# Mutating a minibinder against a GAT domain-containing protein

The target was a GAT domain-containing protein from Araneoidea.

Target sequence: MDADKIKNKRKALKNSATKFVNNLDVSLDSETNVNHLEILYNQLIEKINSLKIADNELLNVIEAKDIEKEVDQAESYMENLISYKCKISQRIASLTPPVVPPVAYNSTNVPTSITQAAIQEPKPAIKLPKLTVNKFYGDHKN

Starting binder sequence: SNEIRHRLLDAYRAKRRMVKRDPELRELRGKAFSAAEYDDLARRFAGNPVAARRFRMLAFLLRAAA

Folding the sequences together gives this model.
């Protein structure tokens, strides 16, 4: 794939992600449906993963003199997207009633033990098995 | 060539992390430099051996990738 096609694909992915997070900025604090928030979280993860692949494709084809500027811009944009993962997680946590764990004995009541917030786990959606792997990776680096 | 490009990418990512963490280097944040400029940075920051070594590696990799 030539560099112009990769640049266009990457631009489309960035526009999609930007629209997505702009909508989150408008609606996240008023959203009360935890299932919808979990869907948004997974959609954001998919956009992040697609953009990582496109970023790596671009970095494999641009001229070496342009790589540093592109790395800096791409990583700054990605850090911003990742911050929205945290915002969604925090919103989900705020809508999830705290679990009041039983007093820990040495039984299953303990596991996490302990009565405390130790079982105010982040929501299951954050730990969905879809992360099977550390995802990679656009192996476009070679 | 792909190996050099891969090493250059890793070196830029490491430089970005170093510059974000080290207050001495904060003026370098977000800036891109040529190989010659990295040689100058290595001399300017000779009192910071970790940074100087990284700048020399970047200068070398940039020239090797040219």
């Amino acid at each position: 794939m030539d560099a112009d096609k990769i640049k266009n694909k990457r631009k489309a992915l960035k526009n999609s992600a930007t629209k997505f997070v702009n909508n989150l900025d408008v609606s996240l604090d008023s959203e009360t449906n935890v299932n919808h928030l979990e869907i948004l979280y997974n959609q954001l993860i998919e956009k992040i993963n697609s953009l990582k692949i496109a970023d790596n494709e671009l970095l494999n084809v641009i001229e070496a003199k342009d790589i540093e500027k592109e790395v800096d811009q791409a990583e700054s944009y990605m850090e911003n997207l990742i911050s929205y993962k945290c915002k969604i997680s925090q919103r989900i946590a705020s809508l999830t009633p705290p679990v009041v764990p039983p007093v820990a004995y040495n039984s299953t009541n303990v596991p996490t033990s302990i009565t405390q917030a130790a079982i105010q786990e982040p929501k299951p959606a954050i730990k969905l098995p879809k992360l099977t792997v550390n995802k990679f990776y656009g192996d476009h680096k070679n | 060539s792909n190996e050099i490009r891969h090493r250059l990418l890793d070196a830029y990512r490491a430089k970005r992390r170093m510059v974000k963490r080290d207050p001495e280097l904060r003026e370098l944040r977000g800036k891109a430099f040529s190989a010659a400029e990295y040689d100058d940075l290595a001399r300017r920051f000779a009192g910071n051996p970790v940074a100087a070594r990284r700048f020399r590696m970047l200068a070398f990799l940039l020239r090797a990738a040219a």

Every structure and binding outcome described here was computed, and none was measured.

## Ala65Ile

The first candidate changed Ala65, in helix 4 of the binder, which only grazed target Ala64. Predicted binding for Ala65Ile showed a gain over the starting design. The isoleucine packed against target Ala64, probably because its larger hydrophobic side chain spanned a gap that a methyl group could not. This candidate became the parent sequence.

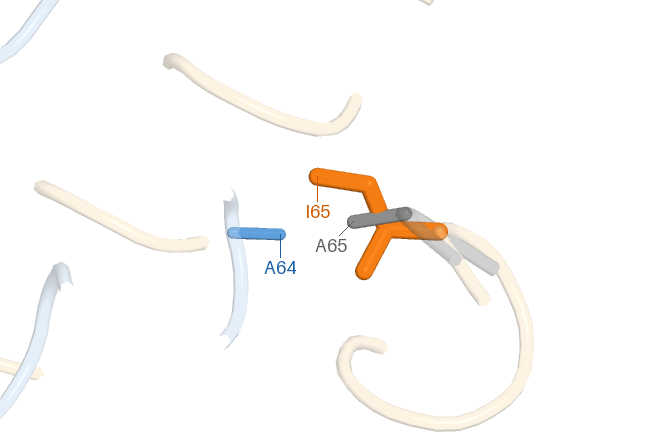
Ala65Ile beside target Ala64, with the old side chain in gray, the new one in orange and the target residue in blue. These views use one predicted model apiece and draw its polar contacts as dashes; the discussion ignores those that don't recur across predictions.

## Lys15Met

Lys15, in binder helix 1, formed a salt bridge with target Glu68. With Lys15Met in place, the binder was predicted to fall far short of the parent sequence. It could no longer be placed on the target with confidence, so there were no new contacts to interpret. Methionine is similar in length to lysine but uncharged, which suggested that the charge pairing mattered. Lys15 stayed.

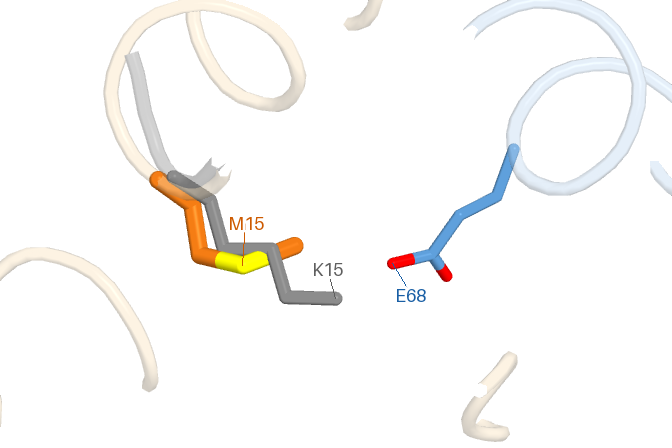
Lys15Met and target Glu68, with the variant superimposed on the parent's pose.

## Lys20Arg

Farther along helix 1, binder Lys20 paired with target Glu79. Lys20Arg left the modelled hold on the target about as it was. Arginine kept the salt bridge, and binder Arg16 picked up packing against target Asp72. Either basic side chain seemed adequate here, and the mutation was not carried forward.

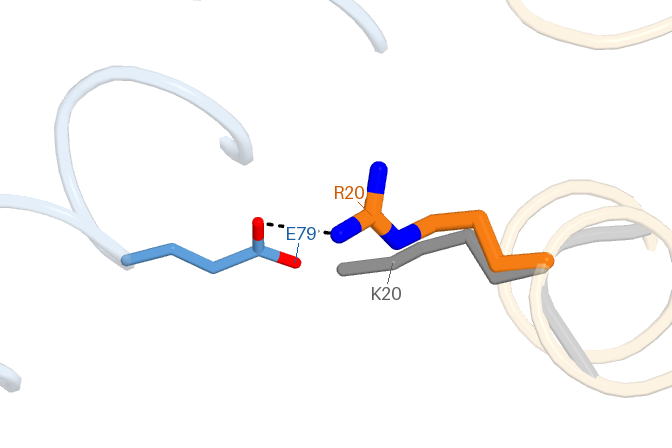
Lys20Arg and target Glu79, with the parent binder superimposed on the new pose.

## Ile65Lys

Ile65Lys replaced the binder isoleucine that rested against target Ala64. Computed binding deteriorated relative to the parent sequence. The lysine hardly made contact with that alanine, and although binder Arg16 again gained packing on target Asp72, this did not compensate. A methyl group offers a charged side chain nothing to pair with, so a branched, nonpolar neighbor probably suited it better. Ile65 was retained.

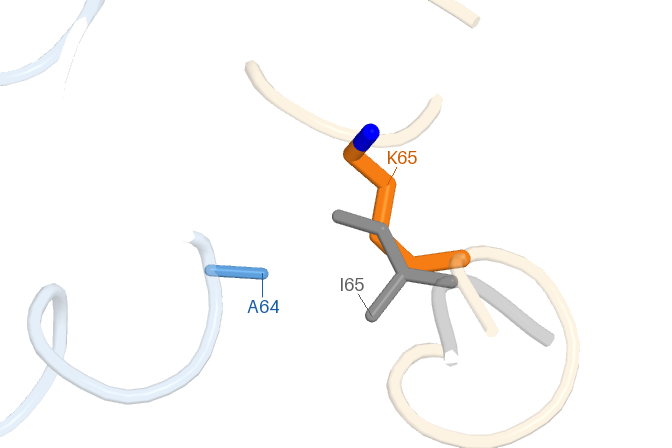
Ile65Lys next to target Ala64.

## Asn2Gln

Asn2, at the start of binder helix 1, had no consistent contact with the target. Asn2Gln was expected to leave binding about as tight as in the parent sequence. The longer amide just brushed target Asn60, apparently too lightly to matter, and the parent was unchanged.

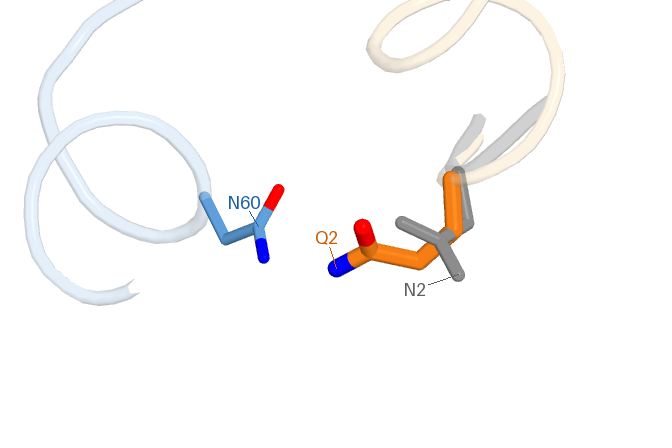
Asn2Gln near target Asn60.

## Arg5Gln

Arg5, in binder helix 1, hydrogen-bonded to the backbone of target Leu59 and Ile62 and lay against target Asn60 and Ile67. For Arg5Gln, the binding prediction was a large loss relative to the parent sequence.

On the target, glutamine kept the bond to Leu59 and the packing on Ile67, but lost Ile62 and Asn60. The target helix gives way to a loop here, and such helix ends typically expose backbone carbonyls. A guanidinium group can bridge these in a way that a shorter, neutral amide probably could not. Arg5 stayed.

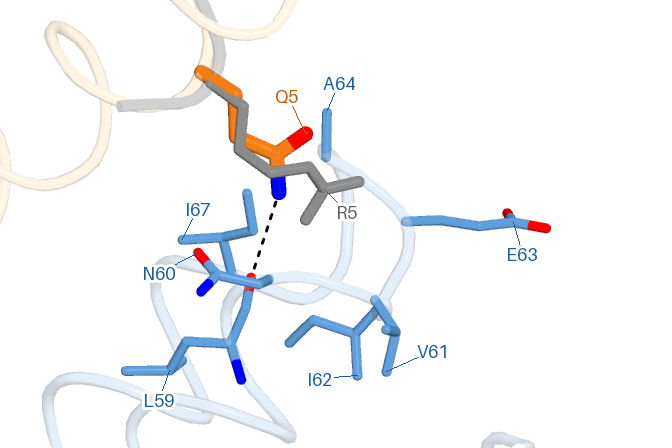
Arg5Gln with the target segment from Leu59 to Ala64, and Ile67.

## Phe33Arg

Phe33 sat in a binder loop and hydrogen-bonded through its backbone to target Glu68. Carrying Phe33Arg, the binder underperformed the parent sequence by a wide margin in the prediction. No reliable binding pose emerged, and the mutation was dropped. The contacts did not explain the loss, since a backbone bond does not in itself require a particular side chain.

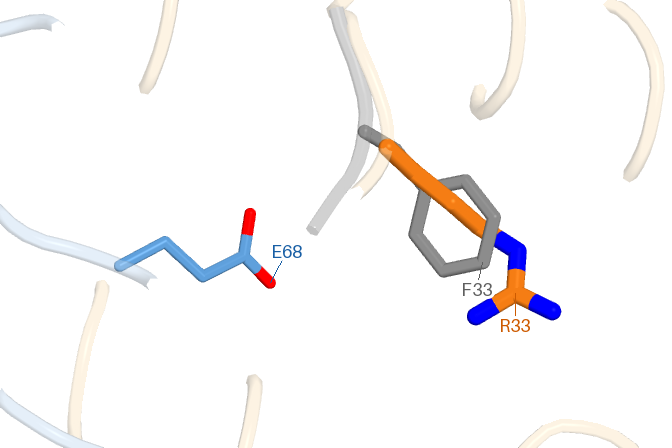
Phe33Arg and target Glu68, with the variant overlaid on the parent's pose.

## Leu9Arg

Leu9, in binder helix 1, made hydrophobic contact with target Leu59 and Ile67. Leu9Arg left the predicted hold on the target tighter than that of the parent sequence.

The arginine hydrogen-bonded to target Asn56 and packed against target Leu59 and Val71. Nearby, binder Asn2 settled against target Asn60, and binder Arg5 and His6 against target Leu59, while binder Arg13 lost a hydrogen bond to target Asn56. The aliphatic stem of arginine probably did much of leucine's job while its tip reached a polar partner. The new parent sequence carried Leu9Arg/Ala65Ile.

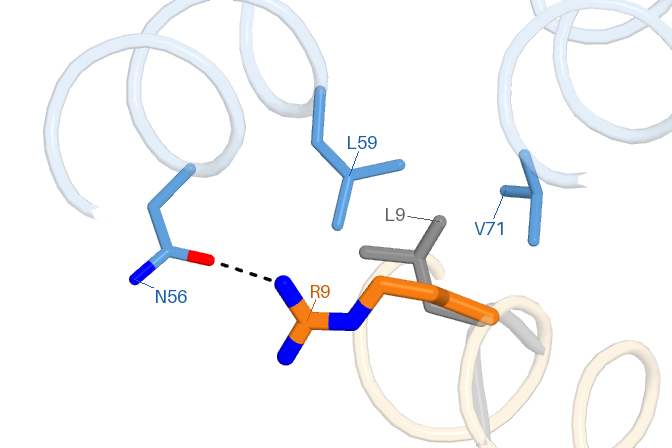
Leu9Arg with target Asn56, Leu59 and Val71, the previous binder superimposed on the new pose.

## His6Tyr

In this parent, His6 of binder helix 1 leaned on target Leu59 and hydrogen-bonded to target Asn60. With His6Tyr, computed binding held steady. Tyrosine reproduced these interactions, which suggested that either ring could supply a flat face and a polar group. His6 was kept.

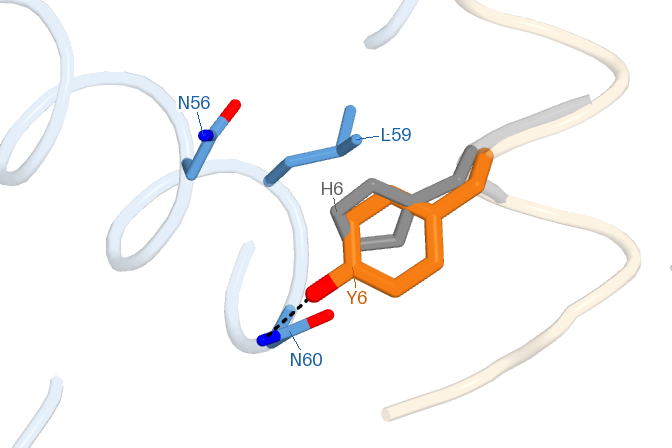
His6Tyr among target Asn56, Leu59 and Asn60.

## Asn2Gln in the Leu9Arg/Ala65Ile background

Asn2Gln came up again, now that binder Asn2 was packed against target Asn60. The candidate was predicted to bind about as tightly as the parent sequence. Glutamine made the same contact, so the extra methylene seemed to add nothing in either background, and it was not adopted.

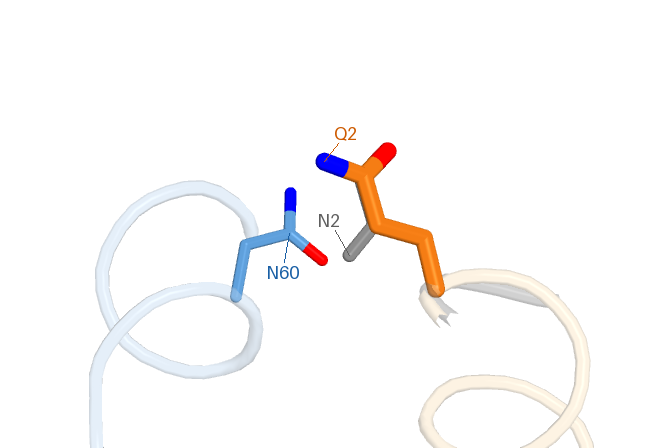
Asn2Gln alongside target Asn60.

## Arg9Phe

Binder Arg9 hydrogen-bonded to target Asn56 while lying across target Leu59 and Val71. When binding was modelled for Arg9Phe, the result was a loss relative to the parent sequence.

Phenylalanine packed against target Leu59 and Ile67, as leucine had. The neighbors reverted too: binder Arg13 regained its bond to target Asn56, and the packing that binder Asn2, Arg5 and His6 had acquired disappeared. Since both nonpolar residues gave this arrangement, arginine's advantage probably lay in its reach and polar tip. Arg9 remained.

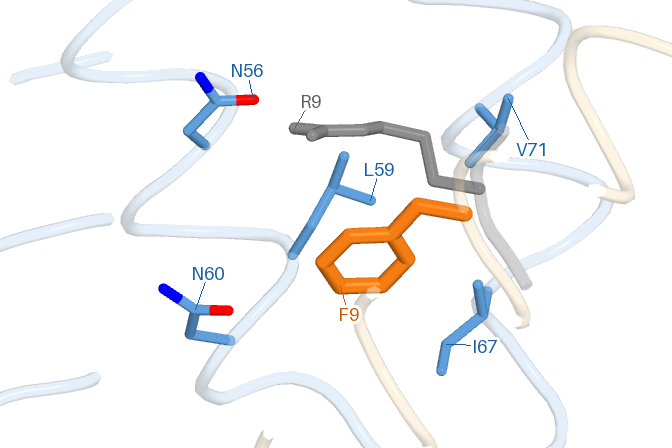
Arg9Phe with target Asn56, Leu59, Asn60, Ile67 and Val71.

## Gly30Tyr

Gly30, in a binder loop, made only glancing contact with target Asp72. With Gly30Tyr in place, the binder was predicted to underperform the parent sequence. Despite its size, tyrosine engaged that aspartate no better, so the contacts offered no explanation. The loop may have needed a backbone conformation that glycine adopts more easily. The mutation was discarded.

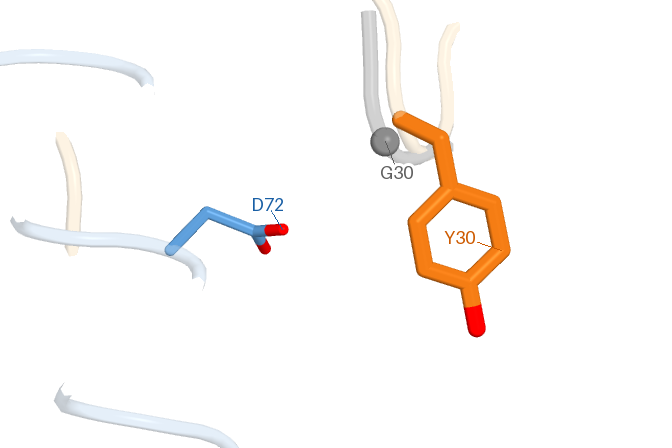
Gly30Tyr near target Asp72.

## Ala14Gln

Ala14 lay in binder helix 1 without a regular partner on the target. Ala14Gln left the computed grip essentially where the parent sequence had it. Glutamine found no lasting contact either, as would be expected of a position outside the binding face, and alanine stayed.

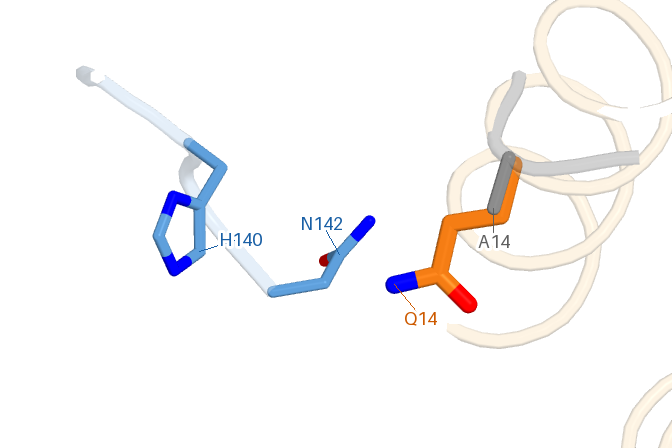
Ala14Gln, shown with target His140 and Asn142.

## Phe33Lys

Phe33Lys returned to the binder loop residue whose backbone bonded to target Glu68. Predicted binding stayed level with the parent sequence. Lysine made no persistent target contact, and binder Ala32 also lost its packing against target Glu68, so these loop contacts appeared dispensable in this background.

The earlier result with arginine therefore could not simply be blamed on losing the ring or adding a positive charge. The two candidates had different parents, and the contacts did not reveal why they diverged. Phe33 was retained.

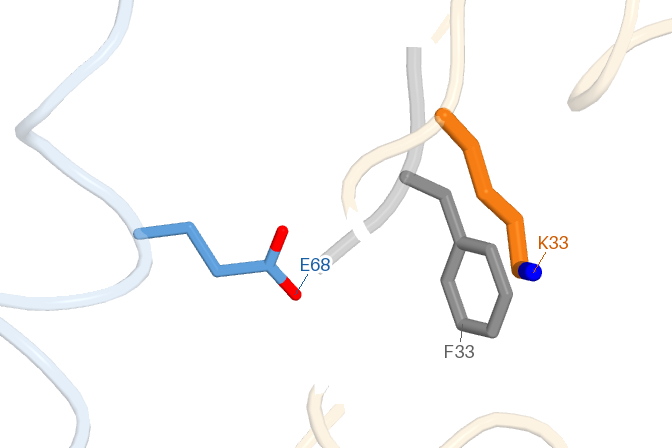
Phe33Lys and target Glu68.

## Arg17Val

Arg17, in binder helix 1, had no stable interaction with the target. The Arg17Val candidate was expected to bind much as tightly as the parent sequence. Valine likewise stayed out of the interface, suggesting that a positive charge without a partner contributed little. The parent was left as it was.

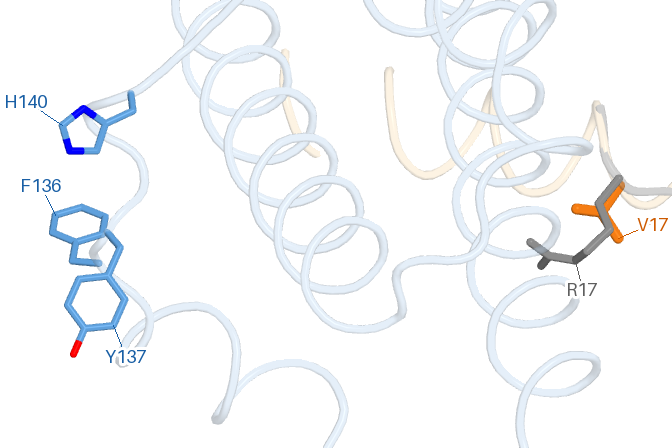
Arg17Val, shown with target Phe136, Tyr137 and His140.

## Leu8Val

Leu8, in binder helix 1, sat against target Ile67. The binding computed for Leu8Val showed a large loss relative to the parent sequence. Valine still touched the same isoleucine, so the contacts alone did not account for the drop. Being shorter and branched at the beta carbon, it may have filled the space less well or destabilized the helix. Leu8 stayed.

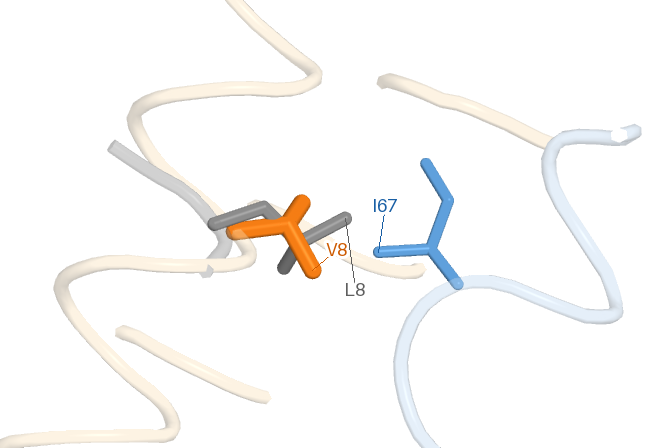
Leu8Val against target Ile67.

## Arg16Asn

From helix 1, binder Arg16 reached into an acidic stretch of the target, forming salt bridges with Asp72 and Glu79, hydrogen-bonding to Ser76 and packing against Asp72 and Glu75. With Arg16Asn, the binder fared far worse than the parent sequence in the prediction.

Asparagine managed only a hydrogen bond to target Glu75, and binder Arg13 lost its salt bridge to that residue. A short, neutral side chain presumably could neither span carboxylates two helical turns apart nor offset their charge. Arg16 was kept.

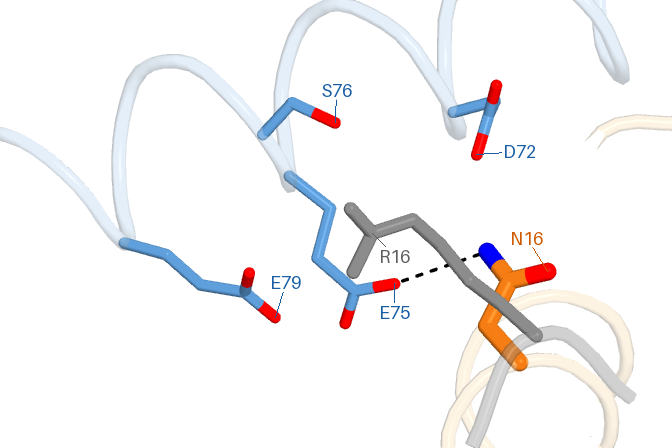
Arg16Asn with target Asp72, Glu75, Ser76 and Glu79.

## Arg5Met

Binder Arg5 still bonded to the backbone of target Leu59 and Ile62, and now packed against target Leu59 as well as Asn60 and Ile67. Arg5Met left the modelled hold far looser than that of the parent sequence.

Methionine lay against target Ile62, Ala64 and Ile67 but made no hydrogen bonds, and binder Asn2 lost its contact with target Asn60. Taken with the glutamine result, this suggested that neither packing alone nor partial hydrogen bonding could replace the guanidinium at the end of the target helix. The mutation was not kept.

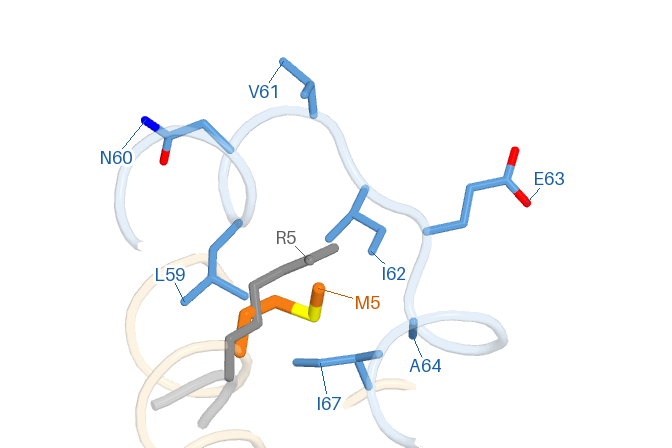
Arg5Met with target Leu59 through Ala64, and Ile67.

## The Leu9Arg/Ala65Ile design

The best design overall carried Leu9Arg/Ala65Ile. It was predicted to bind far better than the starting design, and its interface was modelled with confidence.

Final binder sequence: SNEIRHRLRDAYRAKRRMVKRDPELRELRGKAFSAAEYDDLARRFAGNPVAARRFRMLAFLLRAIA

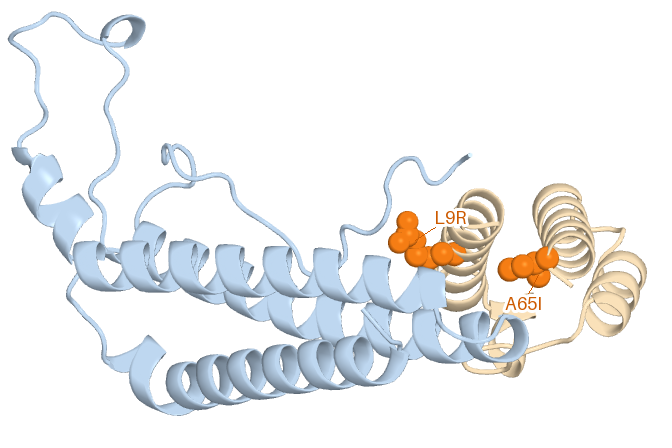
The final complex, with the target in pale blue, the binder in pale orange and the Leu9Arg/Ala65Ile side chains as orange spheres.

## What the predictions favored

The predictions favored a binder whose helix 1 presented long, basic side chains to specific partners. Position 5 called for arginine to engage the backbone of target Leu59 and Ile62, and position 16 for arginine to span target Asp72, Ser76 and Glu79. Binder Lys15 was strongly preferred to methionine opposite target Glu68, while either lysine or arginine served at position 20 opposite target Glu79. Binder Arg13 paired with target Glu75, and binder Tyr12 and Tyr38 both contacted target Glu68, but these positions were never mutated.

Around the target's nonpolar residues, the preferences depended on position. Leucine was favored at binder position 8 against target Ile67, and isoleucine at position 65 against target Ala64. At position 9, arginine did better than leucine or phenylalanine, probably because it combined packing on target Leu59 and Val71 with a hydrogen bond to target Asn56. Binder positions 2, 6, 14 and 17 tolerated the substitutions tried without benefiting from them.

On the binder, the predictions argued against neutral replacements for Arg5, Lys15 or Arg16, valine at position 8, lysine at position 65 and tyrosine in place of Gly30. Loop position 33 called for caution, since lysine was tolerated in one parent whereas arginine brought a large predicted loss in another.